# Mutations in a nanobody against a Hymenolepididae fatty-acid binding protein

The nanobody covers a largely hydrophobic helical surface and the adjoining loops and strands, which add polar and charged groups. Its target is a cytosolic fatty-acid binding domain-containing protein from Hymenolepididae. All structures and outcomes here are computed predictions, not assay results.

Target sequence: MEPFIGCWKYQTHENFDKFLNCVGVPYLISKIAVRMPASLSFARTENPDEYRTELSTITKTTGGIFKVGEGFQESTMRGGFMDSKIWLEDGVMKQEQNTDKGLIRTTRKIEGDTMFVTYNVGNIDSSQTYVKTS

Starting nanobody: QVQLQESGGGLVQAGGSLRLSCAASGSIASKLPIGWYRQAPGKEREFVATIFSGGITYYADSVKGRFTISRDNAKNTVYLQMNSLKPEDTAVYYCAVLEFDYLTWEIFADYWGQGTQVTVSS

Backbone model:
């Protein structure tokens, strides 16, 4: 978890608008969506092997508290919770989120101050980059 | 907290013009992506246009070329210039703060103005 600790600001994407179109987001909405600011954070709690994750936009913050490899309840932007799990494989962070739109699979890999993120739903893949801000 | 106040609605003949204003207040007002939506009687609220703090804009196809959105960051005010108005443009116009839900992949808004009526007569 050490490389992931900190705050990360959304920087760029590849095919995220196409990914959104394939999961049913209208073309115009997908173009708006890729312009929205976002920050992602991972922090330690006071408990051993326990972490806090938060996704923040301008007006909303979501996330939860988790232990690596254990399922947890992650809050959503519209209220409510979803089942989530975060674990590590060879230094790559993996996440699965059970949503009403299906199972989202995410990978996160660190190279220096850049986080490379991939998203998968069904047969559709997309990517984003985040830059460490603190 | 974000507060939004629309103004500038009214009655106009087809082919005419109106300029709507949306005054935004709150500590983060200058950073917000602000959009206009409209709702005609018996219809669902629909997207019209949006402008980001950096000045990038998007328009619904039904208004592209006729409507122009702009923003004055010093006054925290967003404007919608509506030209070549048609009777189909008759609606209550709302400004809103746009958000994107990264889990449901929907654009939504929790912060809305009260609305301003635009009526276009033939």
């Amino acid at each position: 978890m050490e490389p992931f600790i900190g705050c990360w600001k959304y920087q760029t994407h590849e095919n995220f608008d196409k990914f959104l179109n394939c999961v049913g987001v209208p073309y115009l909405i997908s173009k708006i969506a890729v312009r929205m600011p976002a920050s992602l954070s991972f922090a330690r709690t006071e408990n051993p092997d326990e972490y806090r994750t938060e996704l923040s936009t301008i007006t909303k913050t979501t996330g939860g508290i988790f232990k690596v490899g254990e399922g947890f309840q992650e809050s959503t932007m519209r209220g409510g919770f979803m089942d989530s799990k975060i674990w590590l494989e060879d230094g790559v962070m993996k996440q699965e989120q059970n949503t009403d739109k299906g199972l989202i699979r995410t990978t996160r890999k660190i190279e220096g101050d850049t986080m490379f993120v991939t998203y998968n739903v069904g047969n559709i893949d997309s990517s984003q980059t985040y830059v460490k801000t603190s | 907290q974000v507060q939004l106040q629309e103004s500038g609605g009214g009655l106009v003949q087809a082919g005419g013009s109106l300029r709507l204003s949306c005054a935004a207040s709150g500590s983060i007002a200058s950073k917000l992506p602000i959009g206009w939506y409209r709702q005609a009687p018996g219809k669902e609220r629909e997207f019209v246009a949006t402008i980001f703090s950096g000045g990038i804009t998007y328009y619904a196809d039904s208004v592209k070329g006729r409507f122009t959105i702009s923003r004055d960051n010093a006054k925290n005010t967003v404007y919608l210039q509506m030209n070549s108005l048609k009777p189909e443009d008759t609606a209550v116009y709302y400004c809103a703060v746009l958000e994107f839900d990264y889990l449901t992949w929907e654009i939504f808004a929790d912060y809305w103005g009260q609305g301003t009526q635009v009526t276009v007569s033939s």

Numbering is sequential along each chain, not by an antibody scheme. Each mutant is compared with the parent, the best design so far.

## F to N at position 100, F to K at position 108

In CDR3, F100 rests against target L20, A33 and M36, and F108 against target K60, M77 and R78. Judged against the parent, the pair confers greatly diminished predicted binding. No reliable pose emerges. Removing aromatic surface probably costs packing, though the two effects cannot be separated.

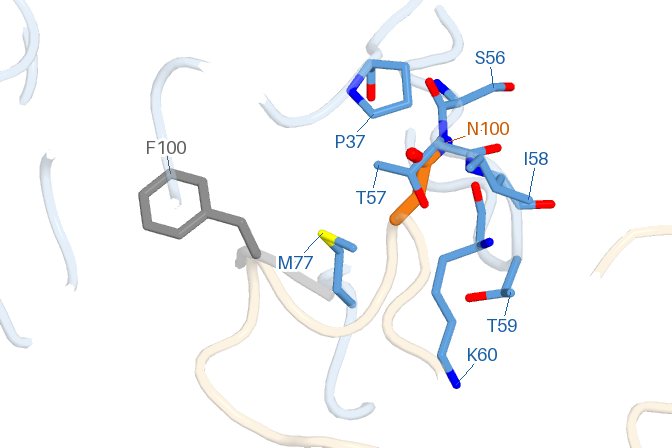
F to N at position 100, overlaid on the parent's pose near target T57, I58 and M77, with the old side chain gray, the new orange and target residues blue. The close-ups each come from a single predicted structure, whose polar contacts are dashed; the text follows the consensus of the predictions, so the two can differ.

## E to S at position 99, W to F at position 105

In CDR3, E99 hydrogen-bonds to target T57 and T59, while W105 contacts a patch including target F19, L20 and V23. Under these mutations, predicted affinity moves downward. The mutant cannot be placed confidently. Serine may be too short to keep glutamate's bonds, but neither mutation is isolated.

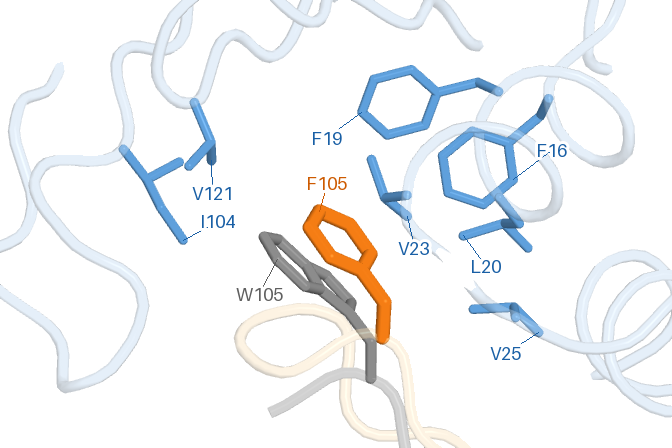
W to F at position 105, near target F19, L20 and V23.

## Y to F at position 58, D to N at position 101

Y58 in CDR2 contacts target L28, K31, I32 and R35, hydrogen-bonding to the last. D101 in CDR3 grazes target M77 and R78. The short version: likely worse binding. F58 keeps the packing without the hydrogen bond, and N101 meets target M77. Losing a negative charge near target R78 may contribute.

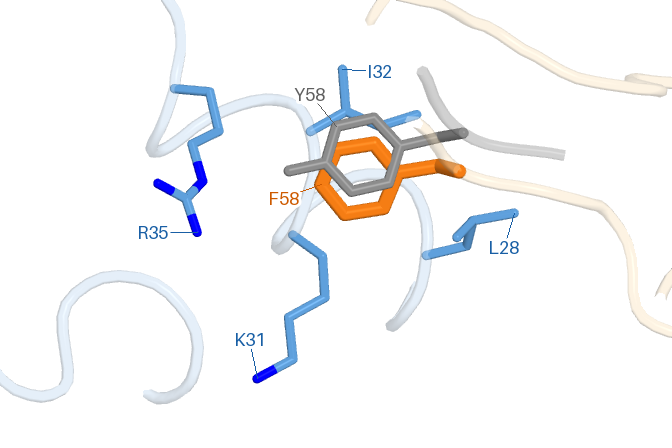
Y to F at position 58, near target L28, K31, I32 and R35.

## K to I at position 31

K31 in CDR1 only brushes target I58. Relative to the parent, isoleucine confers sharply diminished predicted binding. There is no dependable pose, and the original light contact does not explain so large a loss.

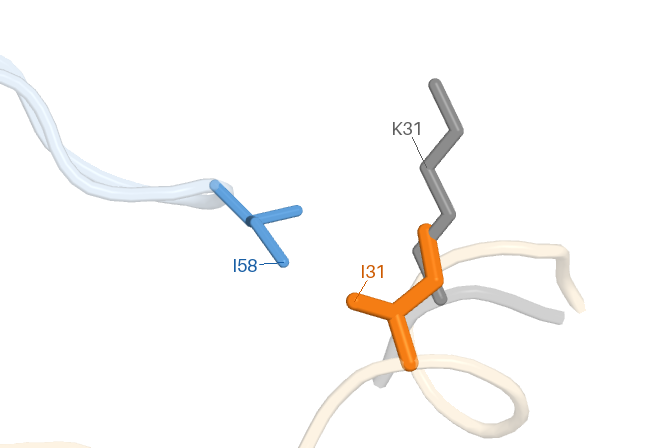
K to I at position 31, beside target I58.

## I to V at position 107, D to G at position 110

In CDR3, I107 lies against target I29 and I32, and D110 forms a salt bridge with target K60. With these mutations, computed affinity falls. V107 keeps both contacts and adds target A33, but G110 hardly reaches target K60. The lost salt bridge is a plausible cause.

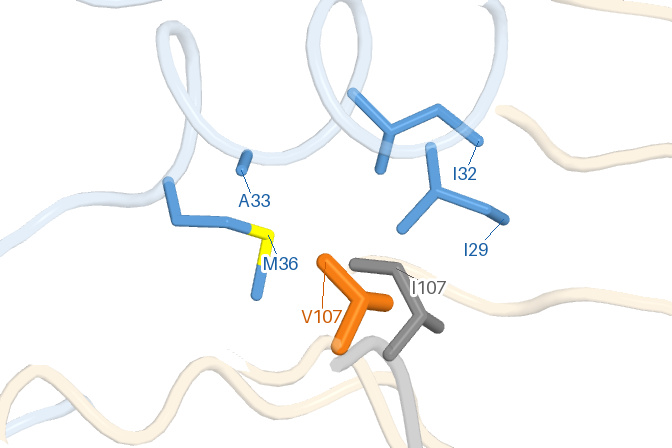
I to V at position 107, near target I29, I32 and A33.

## Y to R at position 58, F to G at position 108

Binder Y58 lies along target L28, K31, I32 and R35, while binder F108 covers target K60, M77 and R78. In short, binding is likely much worse. No trustworthy pose results. Arginine could repel the target's basic residues, and glycine removes an entire ring, so either may be responsible.

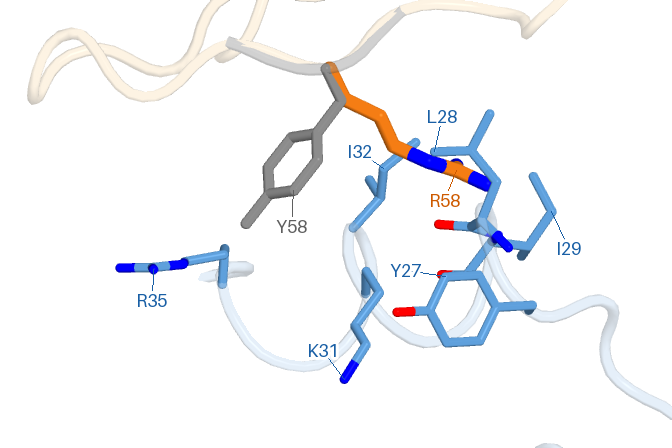
Y to R at position 58, overlaid on the parent's pose near target K31, I32 and R35.

## I to L at position 107

Binder I107 touches target I29 and I32 on the helical surface. Judged against the parent, leucine confers greatly improved predicted binding, and it is carried forward. L107 keeps the same partners. Elsewhere, binder D101 gains contact with target T76 and a hydrogen bond to the target M77 backbone, binder L103 reaches target E74, and binder W105 loses target V121. Moving the side-chain branch outward may let CDR3 settle more favorably.

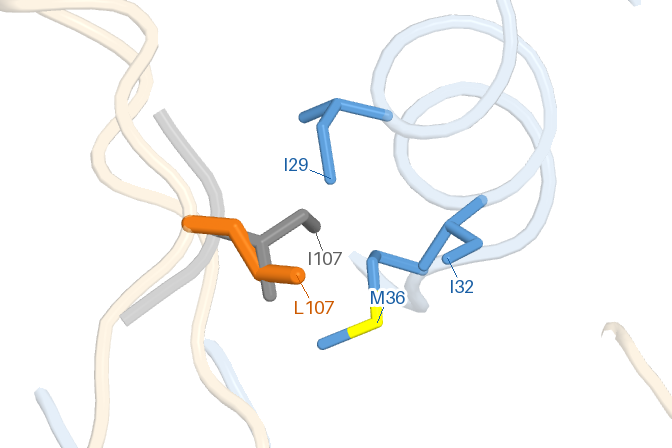
I to L at position 107, near target I29, I32 and M36.

## I to A at position 56, Y to W at position 58

In CDR2, I56 leans on target R35, to which binder Y58 hydrogen-bonds. Under this pair, modelled affinity moves downward. A56 scarcely meets target R35, and W58 loses both that bond and contact with target L28. Reduced packing at position 56 or the bulkier ring could account for the decline.

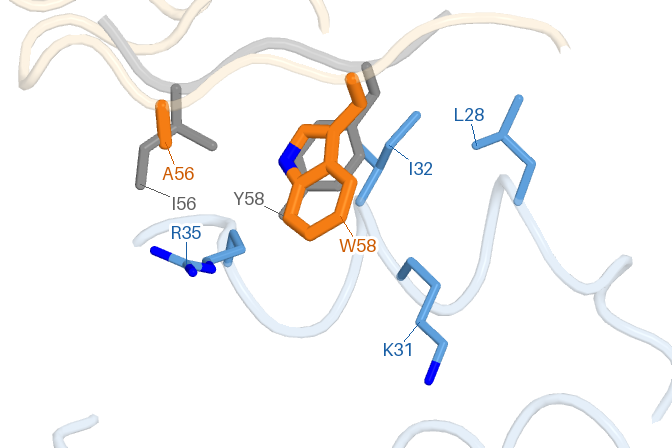
I to A at position 56 and Y to W at position 58, near target K31, I32 and R35.

## I to R at position 56, L to P at position 98

Binder I56 contacts target R35, while L98 in CDR3 skims target I32 and M36. The short version: likely worse binding. R56 puts a positive charge beside target R35. P98 contacts target M36, but binder P33 and T50 lose their helix contacts. Charge repulsion and a constrained CDR3 backbone are both possible causes.

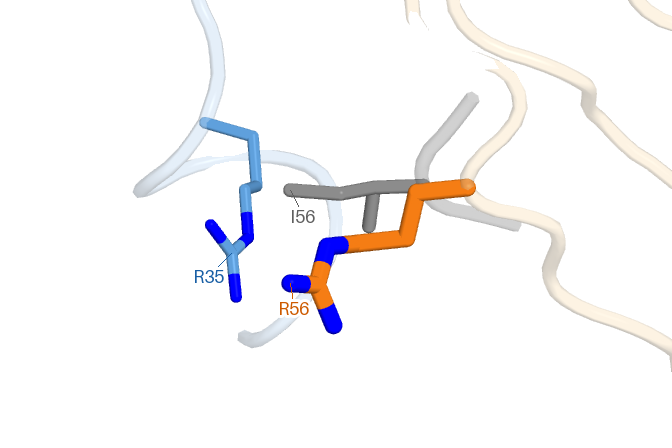
I to R at position 56, beside target R35.

## G to D at position 54

G54 in CDR2 has no consistent target contact. Compared with the parent, aspartate confers essentially no change in predicted binding and is not kept. D54 forms a salt bridge with target R35, while binder Y58 loses its hydrogen bond there. The two changes may offset each other.

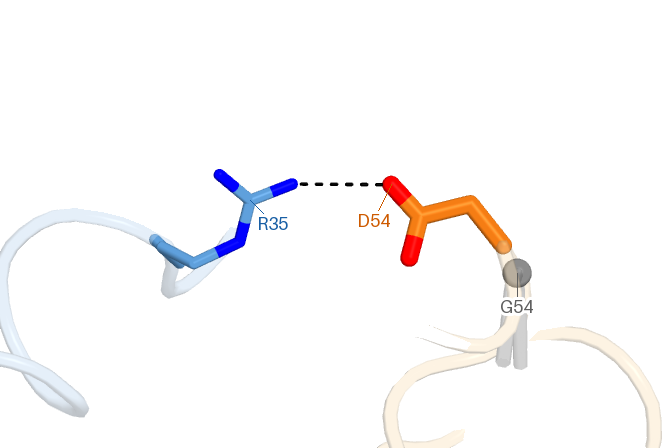
G to D at position 54, beside target R35.

## L to K at position 98, T to A at position 104

Binder L98 lightly touches target I32 and M36. T104 in CDR3 contacts target T76 and hydrogen-bonds through its backbone to target K101. Under these mutations, predicted affinity drops steeply. K98 grazes target M36, A104 keeps the packing but not the bond, and binder L107 loses target I32. A charge beside the hydrophobic helix may unsettle the loop, although alanine could also contribute.

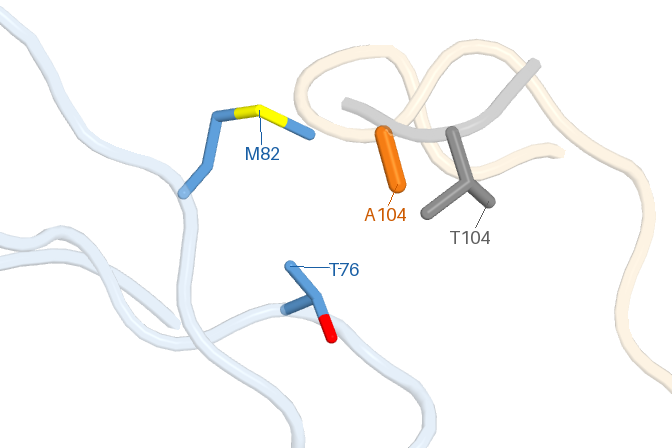
T to A at position 104, near target T76 and M82.

## L to F at position 103

L103 in CDR3 sits against target strand residues E74 and T76. In brief, binding is likely unchanged, and leucine stays. F103 contacts target T76, M77, M82 and T99, but binder D101 loses its bond to the target M77 backbone. Broader packing seems to be balanced by neighboring losses.

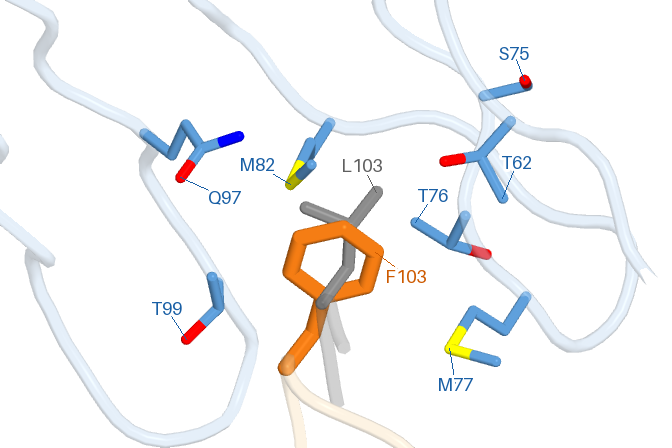
L to F at position 103, near target T76, M77, M82 and T99.

## Y to F at position 58, W to F at position 105

Binder Y58 hydrogen-bonds to target R35, and binder W105 rests on target F19, L20 and V23. Judged against the parent, the pair confers improved predicted binding, and both mutations are carried forward. F58 retains the helix packing without the bond. F105 contacts target L20, V23, V25 and K101, while binder Y102 gains target F16 and a hydrogen bond to the target A33 backbone.

The smaller ring at position 105 may let CDR3 reseat, but neither mutation can be credited alone. Both appeared earlier in unfavorable mutants, suggesting that their partners or the L107 background matter.

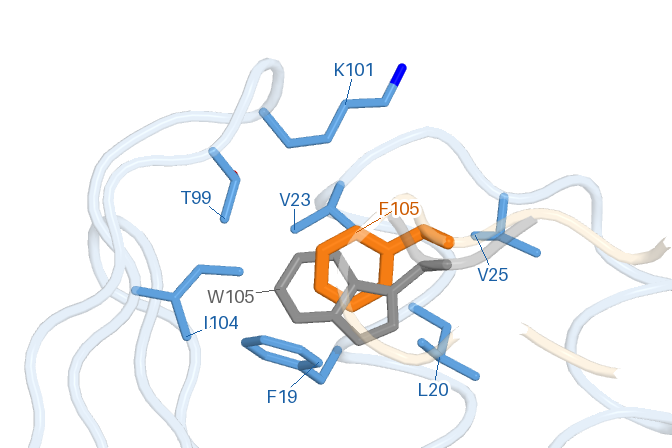
W to F at position 105, near target L20, V23, V25 and K101.

## P to T at position 33, F to L at position 58

P33 in CDR1 touches target M36, and binder F58 spans target L28, K31, I32 and R35. Under these mutations, predicted affinity moves upward, and both are kept. T33 still meets target M36, while L58 contacts only target K31 and I32. Binder K31 now packs against target I58, and binder D110 gains a salt bridge to target R78 as binder E106 loses one. Replacing proline may relax CDR1, though leucine could equally contribute.

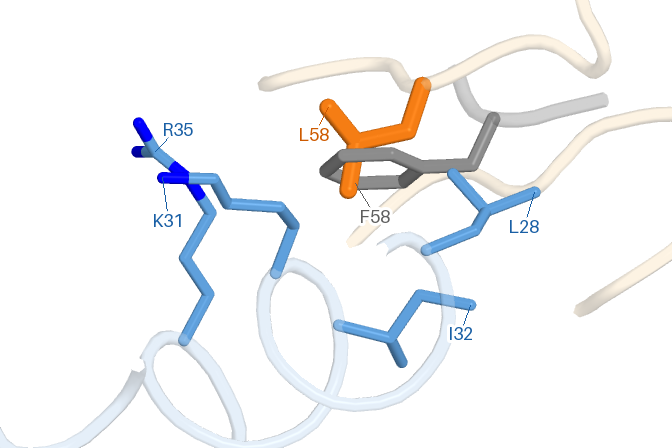
F to L at position 58, near target L28, K31, I32 and R35.

## L to E at position 32, F to E at position 105

L32 in CDR1 contacts target I58, and binder F105 sits among target L20, V23, V25, K101 and I104. The short version: likely far worse binding. No credible pose is found, plausibly because burying carboxylates against nonpolar surfaces is costly.

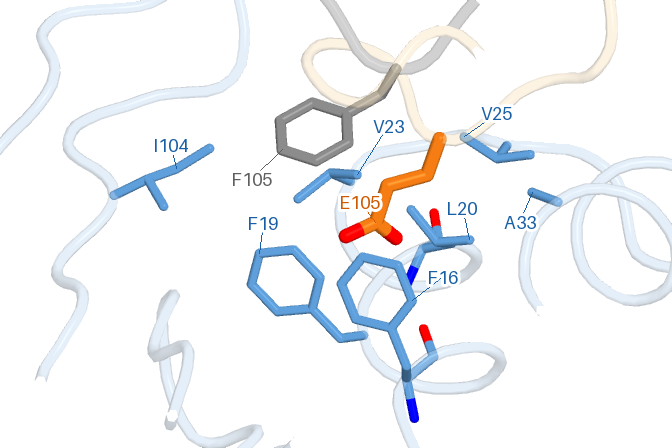
F to E at position 105, overlaid on the parent's pose near target L20, V23 and V25.

## The design with T33, L58, F105 and L107

The best design carries P to T at position 33, Y to L at position 58, W to F at position 105 and I to L at position 107. It is predicted to bind far better than the start, with a confidently modelled interface.

Final nanobody: QVQLQESGGGLVQAGGSLRLSCAASGSIASKLTIGWYRQAPGKEREFVATIFSGGITLYADSVKGRFTISRDNAKNTVYLQMNSLKPEDTAVYYCAVLEFDYLTFELFADYWGQGTQVTVSS

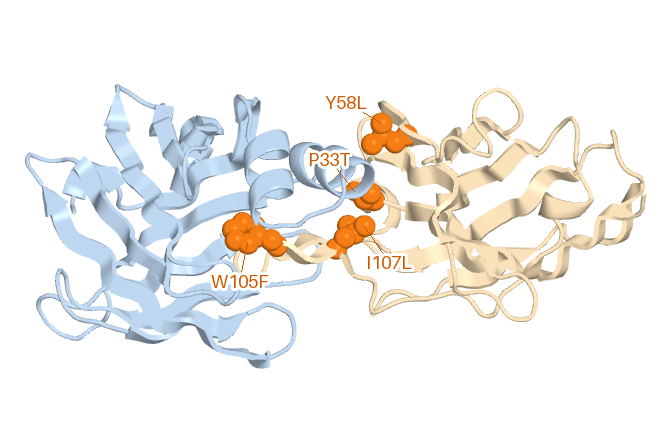
The final complex, with the target pale blue, the binder pale orange and side chains that differ from the start as orange spheres.

The predictions favor a hydrophobic CDR3, with aromatic rings at binder positions 100, 102, 105 and 108. Leucine at 107, against target I29 and I32, is the only gain traced to a single mutation. Acidic side chains appear to suit position 99, facing target T57 and T59, and positions 101 and 110, near target R78 and K60, though that evidence comes from paired mutations.

Outside CDR3, the predictions favor lysine at 31, nonpolar side chains at 32 and 56, and threonine at 33 together with leucine at 58, where a hydrogen bond to target R35 is dispensable. They disfavor mutants that place charges against hydrophobic patches, bring arginine near target R35, or strip CDR3 of its aromatic rings.